# Designing a nanobody against a Flavobacterium lipocalin-like domain-containing protein

Target sequence: MKYIFIIPTLIFVVSCKNAEPKIEPKELIGSWKMRDVIDQTGQNATEKTTFYKDSVVVEMFANKKLAQRFSTQYKFDTVKNVIHYEFEKQKLNLKILKLTKSEMEVQSPTEKKPIRLIRAE

Starting nanobody and first template, numbered sequentially: QVQLVESGGGVVQPGRSLRLSCAASGSTSRILSMGWYRQAPGKQRELVASIITLNGETNYADSVKGRFTISRDNSKNTMYLQMNSLKPEDTAVYYCYALVEESLYLLFNRFTTYWGQGTQVTVSS

In silico complex, binder last:
Amino acid sequence: MKYIFIIPTLIFVVSCKNAEPKIEPKELIGSWKMRDVIDQTGQNATEKTTFYKDSVVVEMFANKKLAQRFSTQYKFDTVKNVIHYEFEKQKLNLKILKLTKSEMEVQSPTEKKPIRLIRAE
Amino acid sequence: QVQLVESGGGVVQPGRSLRLSCAASGSTSRILSMGWYRQAPGKQRELVASIITLNGETNYADSVKGRFTISRDNSKNTMYLQMNSLKPEDTAVYYCYALVEESLYLLFNRFTTYWGQGTQVTVSS
């Protein structure tokens, strides 16, 4: 008698075609900056952000002089490529869209466009 | 947001002194630097003096060095410009400014310069 059991074919669900880039936490380490901002009167402002293993330090410069510095803890979600941190009692997220040896592209939940940063010295 | 209110302007004779004040309110913890610009009629607005909030480092225009002193009282969020040995060429509207970083997100910077309404200084006999 009898019957051949038809084994149902395992359907592989292909994950998103836009697979998240693979980013290792060590690739984040170091300093990053945007270009200088110059106001209508020629005043210069810039920011350098330095990632360590578990902390990040932000240094802000007015006319090339250190004008403010703060630090916070962060966690990097390697599955979603998201940086989690707290600032002024708010929990914040940044999505890393691209990370190379020299460039980073990031997106916040509230900004209209992503921004590009370059690795600083 | 930061609001700046100047005071202390007036009319004085050459050689006299004035003290300008700039009271800052709002999100003042994010101020990187403050300072003074001035504008005489028909001229460009020019830097007079500036101060870095972190360490108090100052900068002065050559035309005012040795005569003007900028200072800051952190407890009152107020900046001062002591103007000594005033000259007719110091006549201008004086504006305080604050350079502020406004972004909540790491790596996103958003630098904004805020200005006061201006206070008139007139030096004439």
């Amino acid at each position: 008698m009898k019957y051949i059991f038809i084994i149902p074919t395992l359907i592989f669900v292909v994950s998103c075609k836009n697979a998240e880039p693979k980013i290792e936490p060590k690739e984040l380490i170091g300093s990053w900056k945007m270009r200088d901002v110059i106001d209508q009167t020629g005043q210069n402002a810039t920011e350098k952000t330095t990632f360590y293993k578990d902390s990040v330090v932000v240094e802000m410069f007015a006319n090339k002089k250190l004008a403010q510095r703060f630090s916070t803890q962060y966690k990097f979600d390697t599955v979603k490529n998201v940086i989690h941190y707290e600032f002024e009692k708010q929990k914040l997220n940044l999505k890393i869209l691209k990370l190379t040896k020299s460039e980073m592209e990031v997106q916040s939940p509230t900004e209209k466009k992503p921004i590009r940063l370059i690795r600083a010295e | 947001q930061v609001q700046l209110v100047e005071s202390g302007g007036g009319v004085v004779q050459p050689g006299r002194s004035l003290r300008l004040s700039c009271a800052a309110s709002g999100s003042t913890s994010r101020i990187l630097s403050m300072g003074w610009y001035r504008q005489a009629p028909g001229k460009q607005r020019e830097l007079v003096a500036s101060i870095i909030t972190l360490n108090g480092e100052t900068n002065y225009a050559d035309s005012v060095k040795g005569r003007f002193t900028i200072s800051r009282d952190n407890s009152k969020n107020t900046m001062y410009l002591q103007m000594n040995s005033l000259k007719p060429e110091d006549t201008a509207v004086y504006y305080c400014y604050a350079l502020v970083e406004e972004s909540l997100y790491l790596l996103f910077n958003r630098f904004t310069t805020y200005w006061g309404q201006g206070t008139q200084v007139t030096v004439s006999s």

All structures and binding outcomes here are computed, not measured.

## 1. I52L + Y105Q + F108Q

Binder Ile52 (CDR2) touches target Ala67, while Tyr105 and Phe108 (CDR3) share target Leu94 and Ser108. Is this mutant predicted to be beneficial, detrimental or neutral?

Result: Detrimental, so the template stays. Leu52 moves to target Lys65, and Gln105 hydrogen-bonds to target Tyr85. Both glutamines lose Leu94, suggesting they cover this hydrophobic surface poorly.

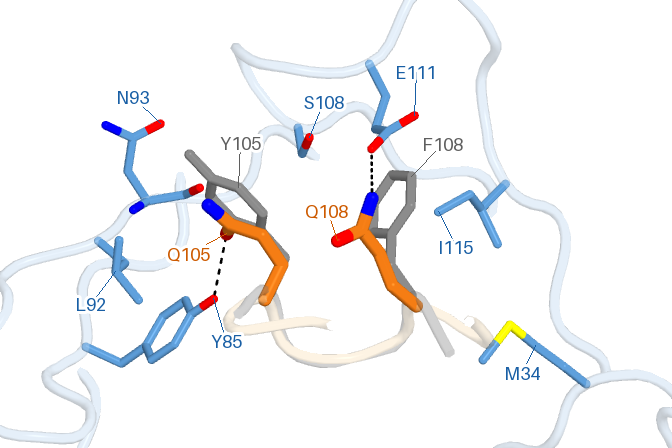
Y105Q + F108Q near target Tyr85 and Ile115, with old side chains gray, new ones orange and target residues blue. Only one of the repeated predictions is pictured each time, with dashes for its possible hydrogen bonds; a bond that most other predictions lack is treated as absent in the text.

## 2. N109D + F111W

In CDR3, Asn109 touches target Met34 and Glu47, and Phe111 lies against target Val37, Ala45, Thr46 and Glu47. Does predicted binding rise?

Result: No, it falls sharply. Asp109 sits near target Glu111, probably repelling it. Trp111 reaches target Met60 but leaves Val37.

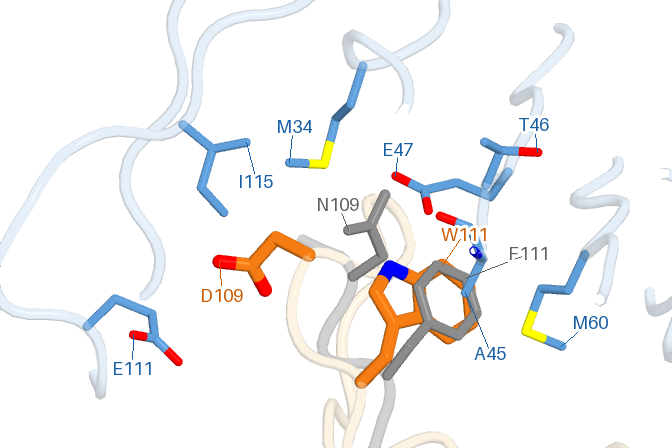
N109D + F111W near target Met34, Glu47 and Glu111.

## 3. L32F + L106E + N109Y

Leu32 (CDR1) touches target Met60 and Gln68, Leu106 (CDR3) target Val58 and Tyr85, and Asn109 target Met34 and Glu47. How is predicted binding affected?

Result: It isn't, really, so the template stays. The binder shifts, bringing Glu106 to target Phe87 and Tyr109 to target Phe70, while Phe32 loses Gln68. Gains and losses may cancel.

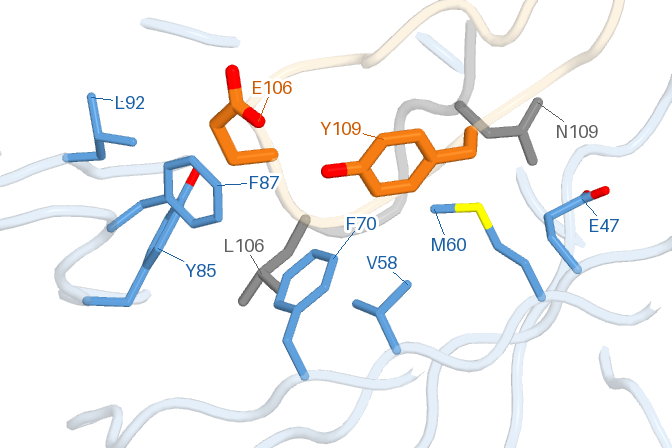
L106E + N109Y near target Phe70, Tyr85 and Phe87.

## 4. I52Q + F111M

Ile52 rests on target Ala67, and Phe111 on the target strand around Ala45. Which label fits the prediction: beneficial, detrimental or neutral?

Result: Strongly detrimental. No reliable complex emerges, so contacts cannot explain the loss.

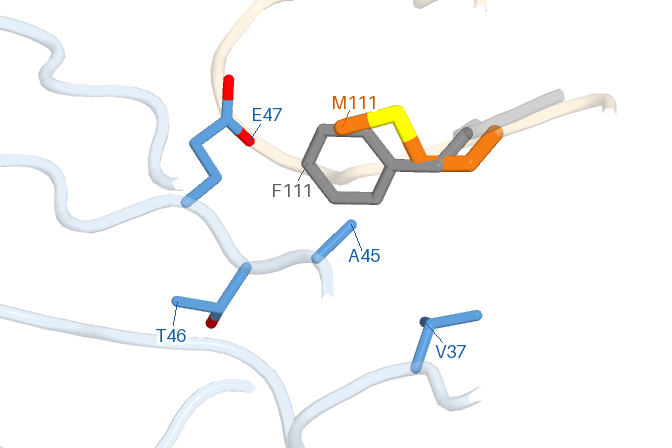
F111M near target Val37, Ala45 and Glu47.

## 5. E101P + L106E

Glu101 (CDR3) touches target Met60 close to the acidic Glu47, and Leu106 contacts target Val58 and Tyr85. Is binding predicted to rise?

Result: Yes, and this becomes the template. The binder shifts, Pro101 keeps Met60, and Glu106 hydrogen-bonds to target Ser108 and Thr110. Removing the repulsion may help, since L106E brings no gain in mutant 3, although its partners there differ.

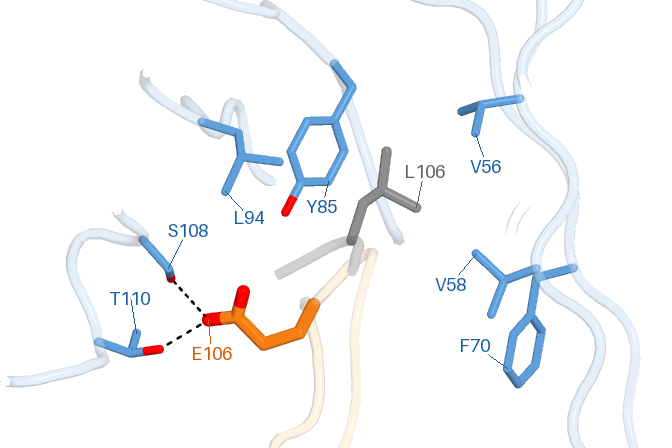
L106E near target Tyr85, Ser108 and Thr110.

## 6. Y97W + E106G + T112Y

In CDR3, Tyr97 hydrogen-bonds to target Gln43, Glu106 bonds to target Ser108 and Thr110, and Thr112 grazes target Thr41. How is modelled binding affected?

Result: Hardly at all, and the template stays. Trp97 still touches Gln43, Tyr112 remains peripheral, and Gly106 makes little contact. The lost hydrogen bonds appear dispensable here.

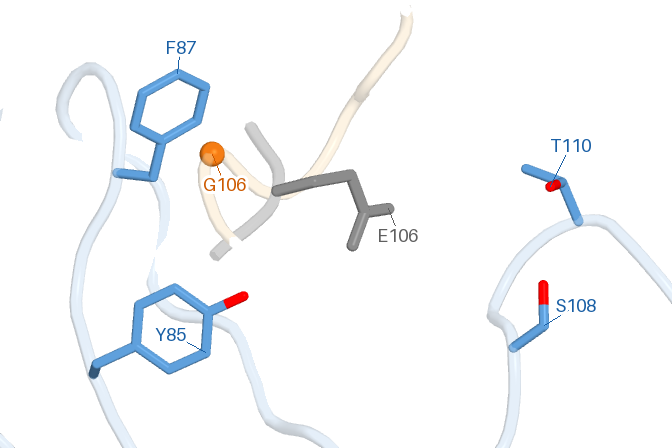
E106G near target Ser108 and Thr110.

## 7. L107V + F108L

In CDR3, Leu107 now touches target Phe51, Val56 and Tyr85, and Phe108 sits among target Trp32, Phe51, Leu94 and Met104. Is the predicted effect beneficial, detrimental or neutral?

Result: Strongly detrimental. Both lose Phe51, and Leu108 touches only target Val106 and Leu117. Smaller side chains probably underfill this hydrophobic pocket.

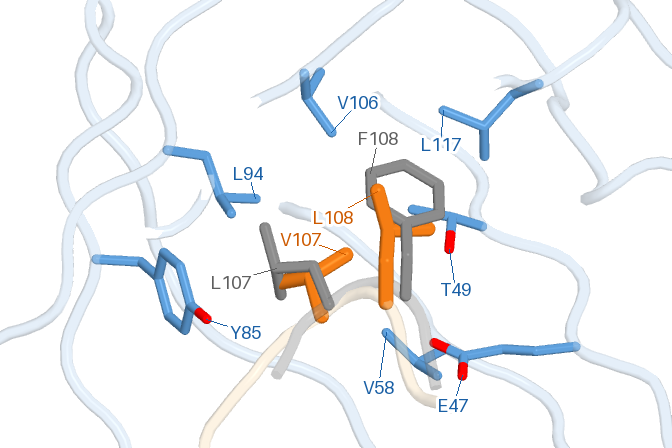
L107V + F108L near target Tyr85, Val106 and Leu117.

## 8. N55D + L104Q

Asn55 (CDR2) has no lasting target contact, and Leu104 (CDR3) only brushes target Phe87. Does computed binding rise?

Result: Yes, and both mutations enter the template. Neither gains a contact, so the cause is unclear, though binder Glu106 adds a bond to the backbone of target Thr110.

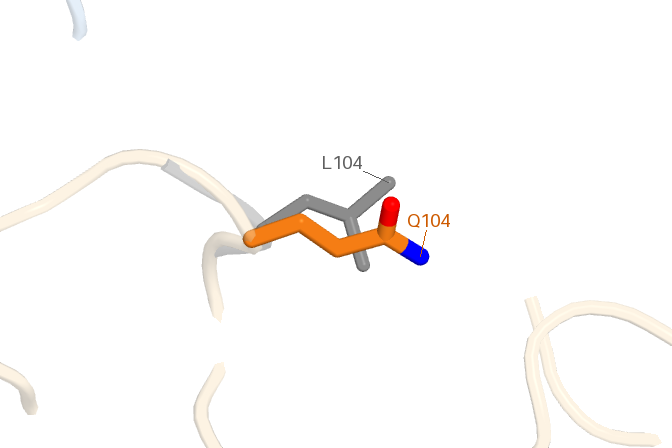
L104Q, with no target residue close enough to draw.

## 9. E106T + R110T + F111W

Glu106 bonds to target Ser108 and Thr110, Arg110 (CDR3) touches target Met34, and Phe111 covers target Ala45 through Glu47 and Met60. How is predicted binding affected?

Result: Very negatively. The complex cannot be modelled with confidence, leaving the cause unresolved.

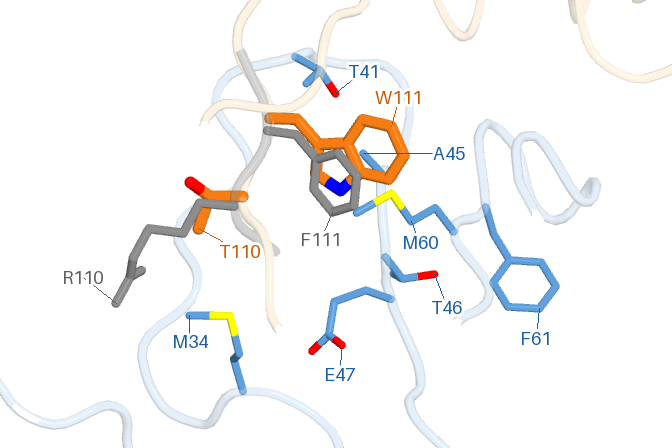
R110T + F111W near target Met34, Glu47 and Met60.

## 10. R30E + L54V

Arg30 (CDR1) leans on target Phe87, and Leu54 (CDR2) on target Leu66 and Ala67. Does the prediction come out beneficial, detrimental or neutral?

Result: Detrimental. Glu30 makes no stable contact, and the shorter Val54 misses Leu66. Either loss of packing could contribute.

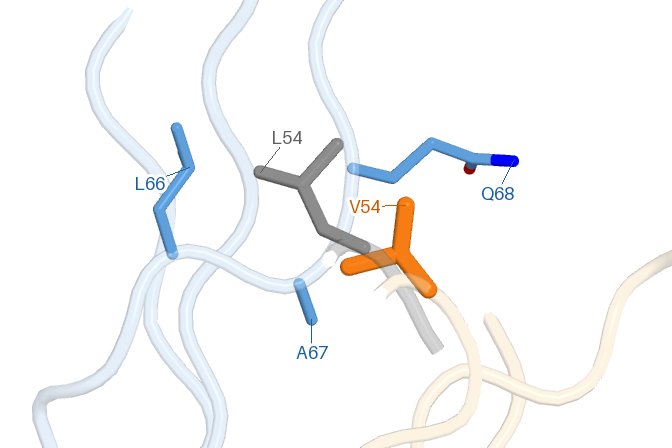
L54V near target Leu66 and Ala67.

## 11. N59S + R110Y + F111R

Asn59 (CDR2) skims target Asn63, Arg110 touches target Met34, and Phe111 covers target Ala45 through Glu47. Is binding expected to rise?

Result: No, it drops steeply. Ser59 is disengaged, Tyr110 adds target Glu111 and Ile115, and Arg111 forms a salt bridge with Glu47 but leaves Ala45. Charge pairing may not replace aromatic packing.

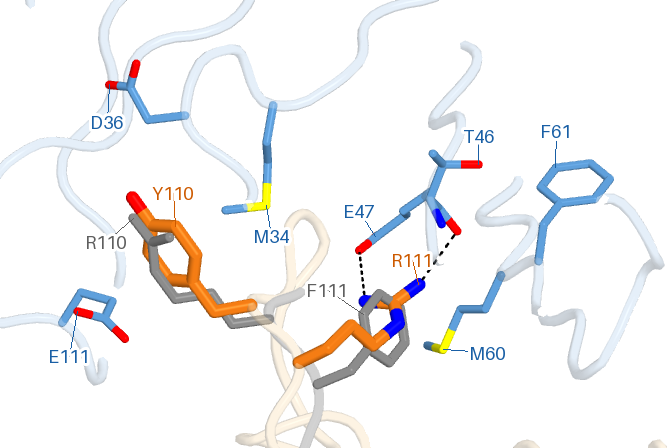
R110Y + F111R near target Met34, Glu47 and Glu111.

## 12. I52T + Y97R

Ile52 touches target Ala67, and Tyr97 hydrogen-bonds to target Gln43. What happens to predicted binding?

Result: It suffers badly. Both partners stay in contact, but Arg97 lacks the hydrogen bond. That bond is also missing in mutant 6, so polar Thr52 or the added charge seems a likelier cause.

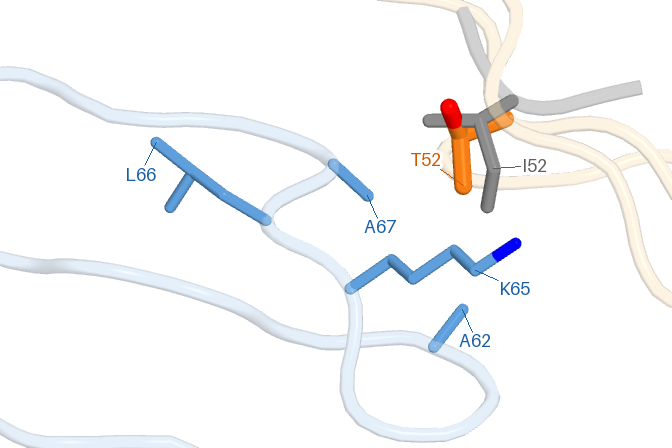
I52T near target Lys65 and Ala67.

## 13. R30S + S33K + V100A

Arg30 touches target Phe87, Ser33 (CDR1) grazes target Gln43 and Ala62, and Val100 (CDR3) has no regular partner. Is the predicted change beneficial, detrimental or neutral?

Result: Beneficial, giving a new template. Ser30 meets target Phe70, and Lys33 hydrogen-bonds to Gln43 as binder Tyr97 lets go. Ala100 remains uninvolved. New bonds from binder Leu54 and Tyr105 to target Ala67 and Glu88, respectively, may also help.

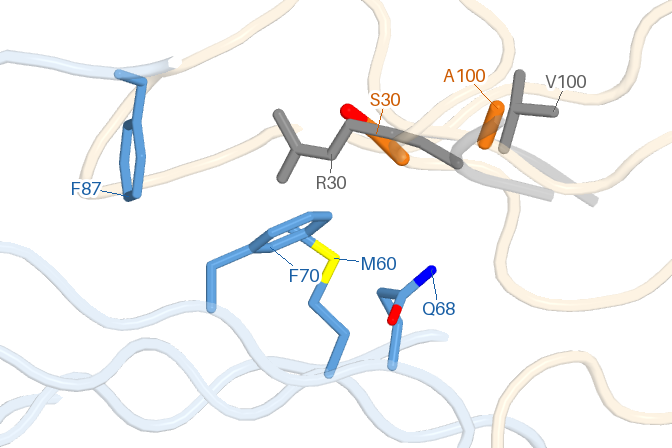
R30S + V100A near target Phe70 and Phe87.

## 14. I52V + E57Q + Y105T

Ile52 touches target Lys65 and Ala67, Glu57 (CDR2) forms a salt bridge with Lys65, and Tyr105 contacts target Phe87, Glu88 and Leu92. Does modelled binding rise?

Result: No, it stays flat, and the template is kept. Val52 retains Ala67, Gln57 hydrogen-bonds to Lys65, and Thr105 touches target Phe70 and Phe87. These contacts apparently suffice.

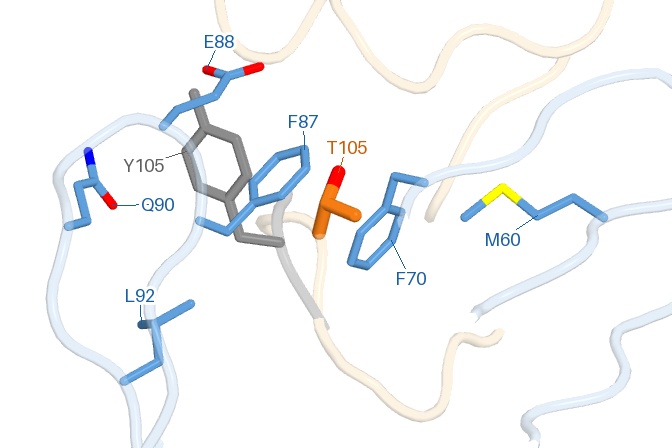
Y105T near target Phe70, Phe87 and Glu88.

## 15. K33S + E106A

Lys33 hydrogen-bonds to target Gln43, and Glu106 to target Ser108 and Thr110. How is computed binding affected?

Result: Negatively. Ser33 hardly reaches Gln43, and Ala106 instead touches target Phe70 and Phe87. Since mutant 6 tolerates glycine at 106, losing Lys33 is a plausible but unproven cause.

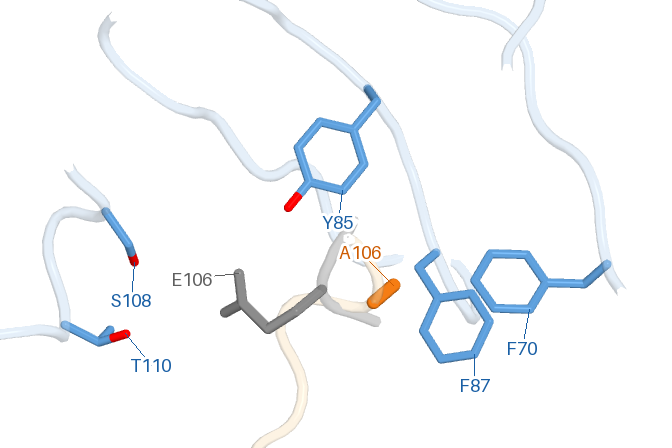
E106A near target Phe70, Phe87 and Ser108.

## 16. L54A + F111W

Leu54 touches target Leu66 and Ala67, and Phe111 covers target Ala45 through Glu47 and Met60. Is this pair predicted to be beneficial, detrimental or neutral?

Result: Strongly detrimental. Ala54 loses Leu66 and the backbone bond to Ala67, while Trp111 loses Thr46 and Glu47. One may be too small and the other too bulky.

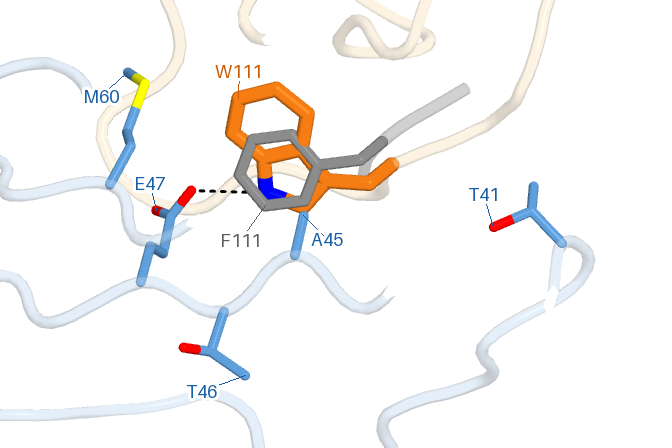
F111W near target Ala45, Glu47 and Met60.

## 17. S30D + L107P + F111I

Ser30 touches target Phe70, Leu107 touches target Phe51 and bonds through its backbone to target Thr49, and Phe111 covers target Ala45 through Glu47. Does predicted binding rise?

Result: No, it falls. The binder shifts, Asp30 loses Phe70, and Ile111 slides toward target Val37. Pro107 moves to target Ile115 and loses the Thr49 bond, perhaps because proline has no backbone NH.

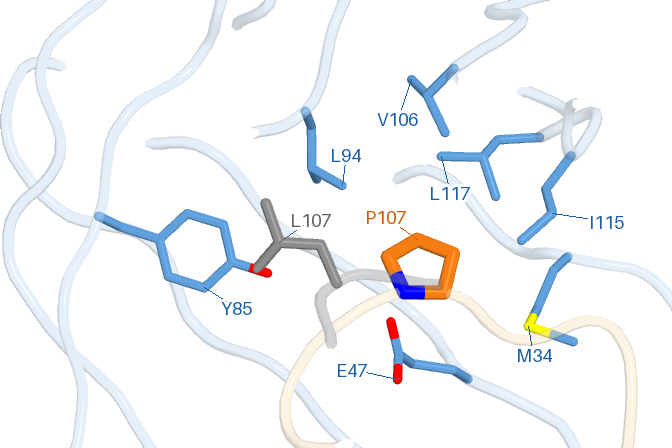
L107P near target Leu94 and Ile115, with the old binder overlaid on the new pose.

## What the target wants

Mutant 13 is the best design, with a confidently modelled interface and predicted binding far better than at the start. It carries R30S + S33K + N55D + V100A + E101P + L104Q + L106E.

Final sequence: QVQLVESGGGVVQPGRSLRLSCAASGSTSSILKMGWYRQAPGKQRELVASIITLDGETNYADSVKGRFTISRDNSKNTMYLQMNSLKPEDTAVYYCYALAPESQYELFNRFTTYWGQGTQVTVSS

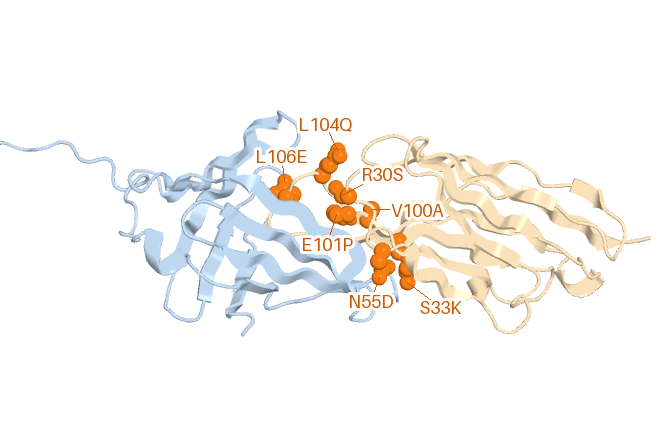
The final complex, with the target pale blue, the binder pale orange and mutated side chains as orange spheres.

The predictions favor a CDR3 with large hydrophobic side chains: Leu107 and Phe108 in the pocket around target Phe51 and Leu94, and Phe111 across target Ala45 through Glu47. Every mutant altering these fares worse, although none changes just one residue. In CDR2, they favor leucine at 54 and isoleucine or valine at 52, against target Lys65 through Ala67.

Polar contacts surround this core: binder Lys33 with target Gln43, Asp55 and Glu57 with target Lys65, and Asn109 with target Glu47. Positions 57, 105 and 106 tolerate some substitutions. The predictions argue against shrinking the hydrophobic anchors, making them polar, or placing acids at 101 and 109, near target Glu47 and Glu111.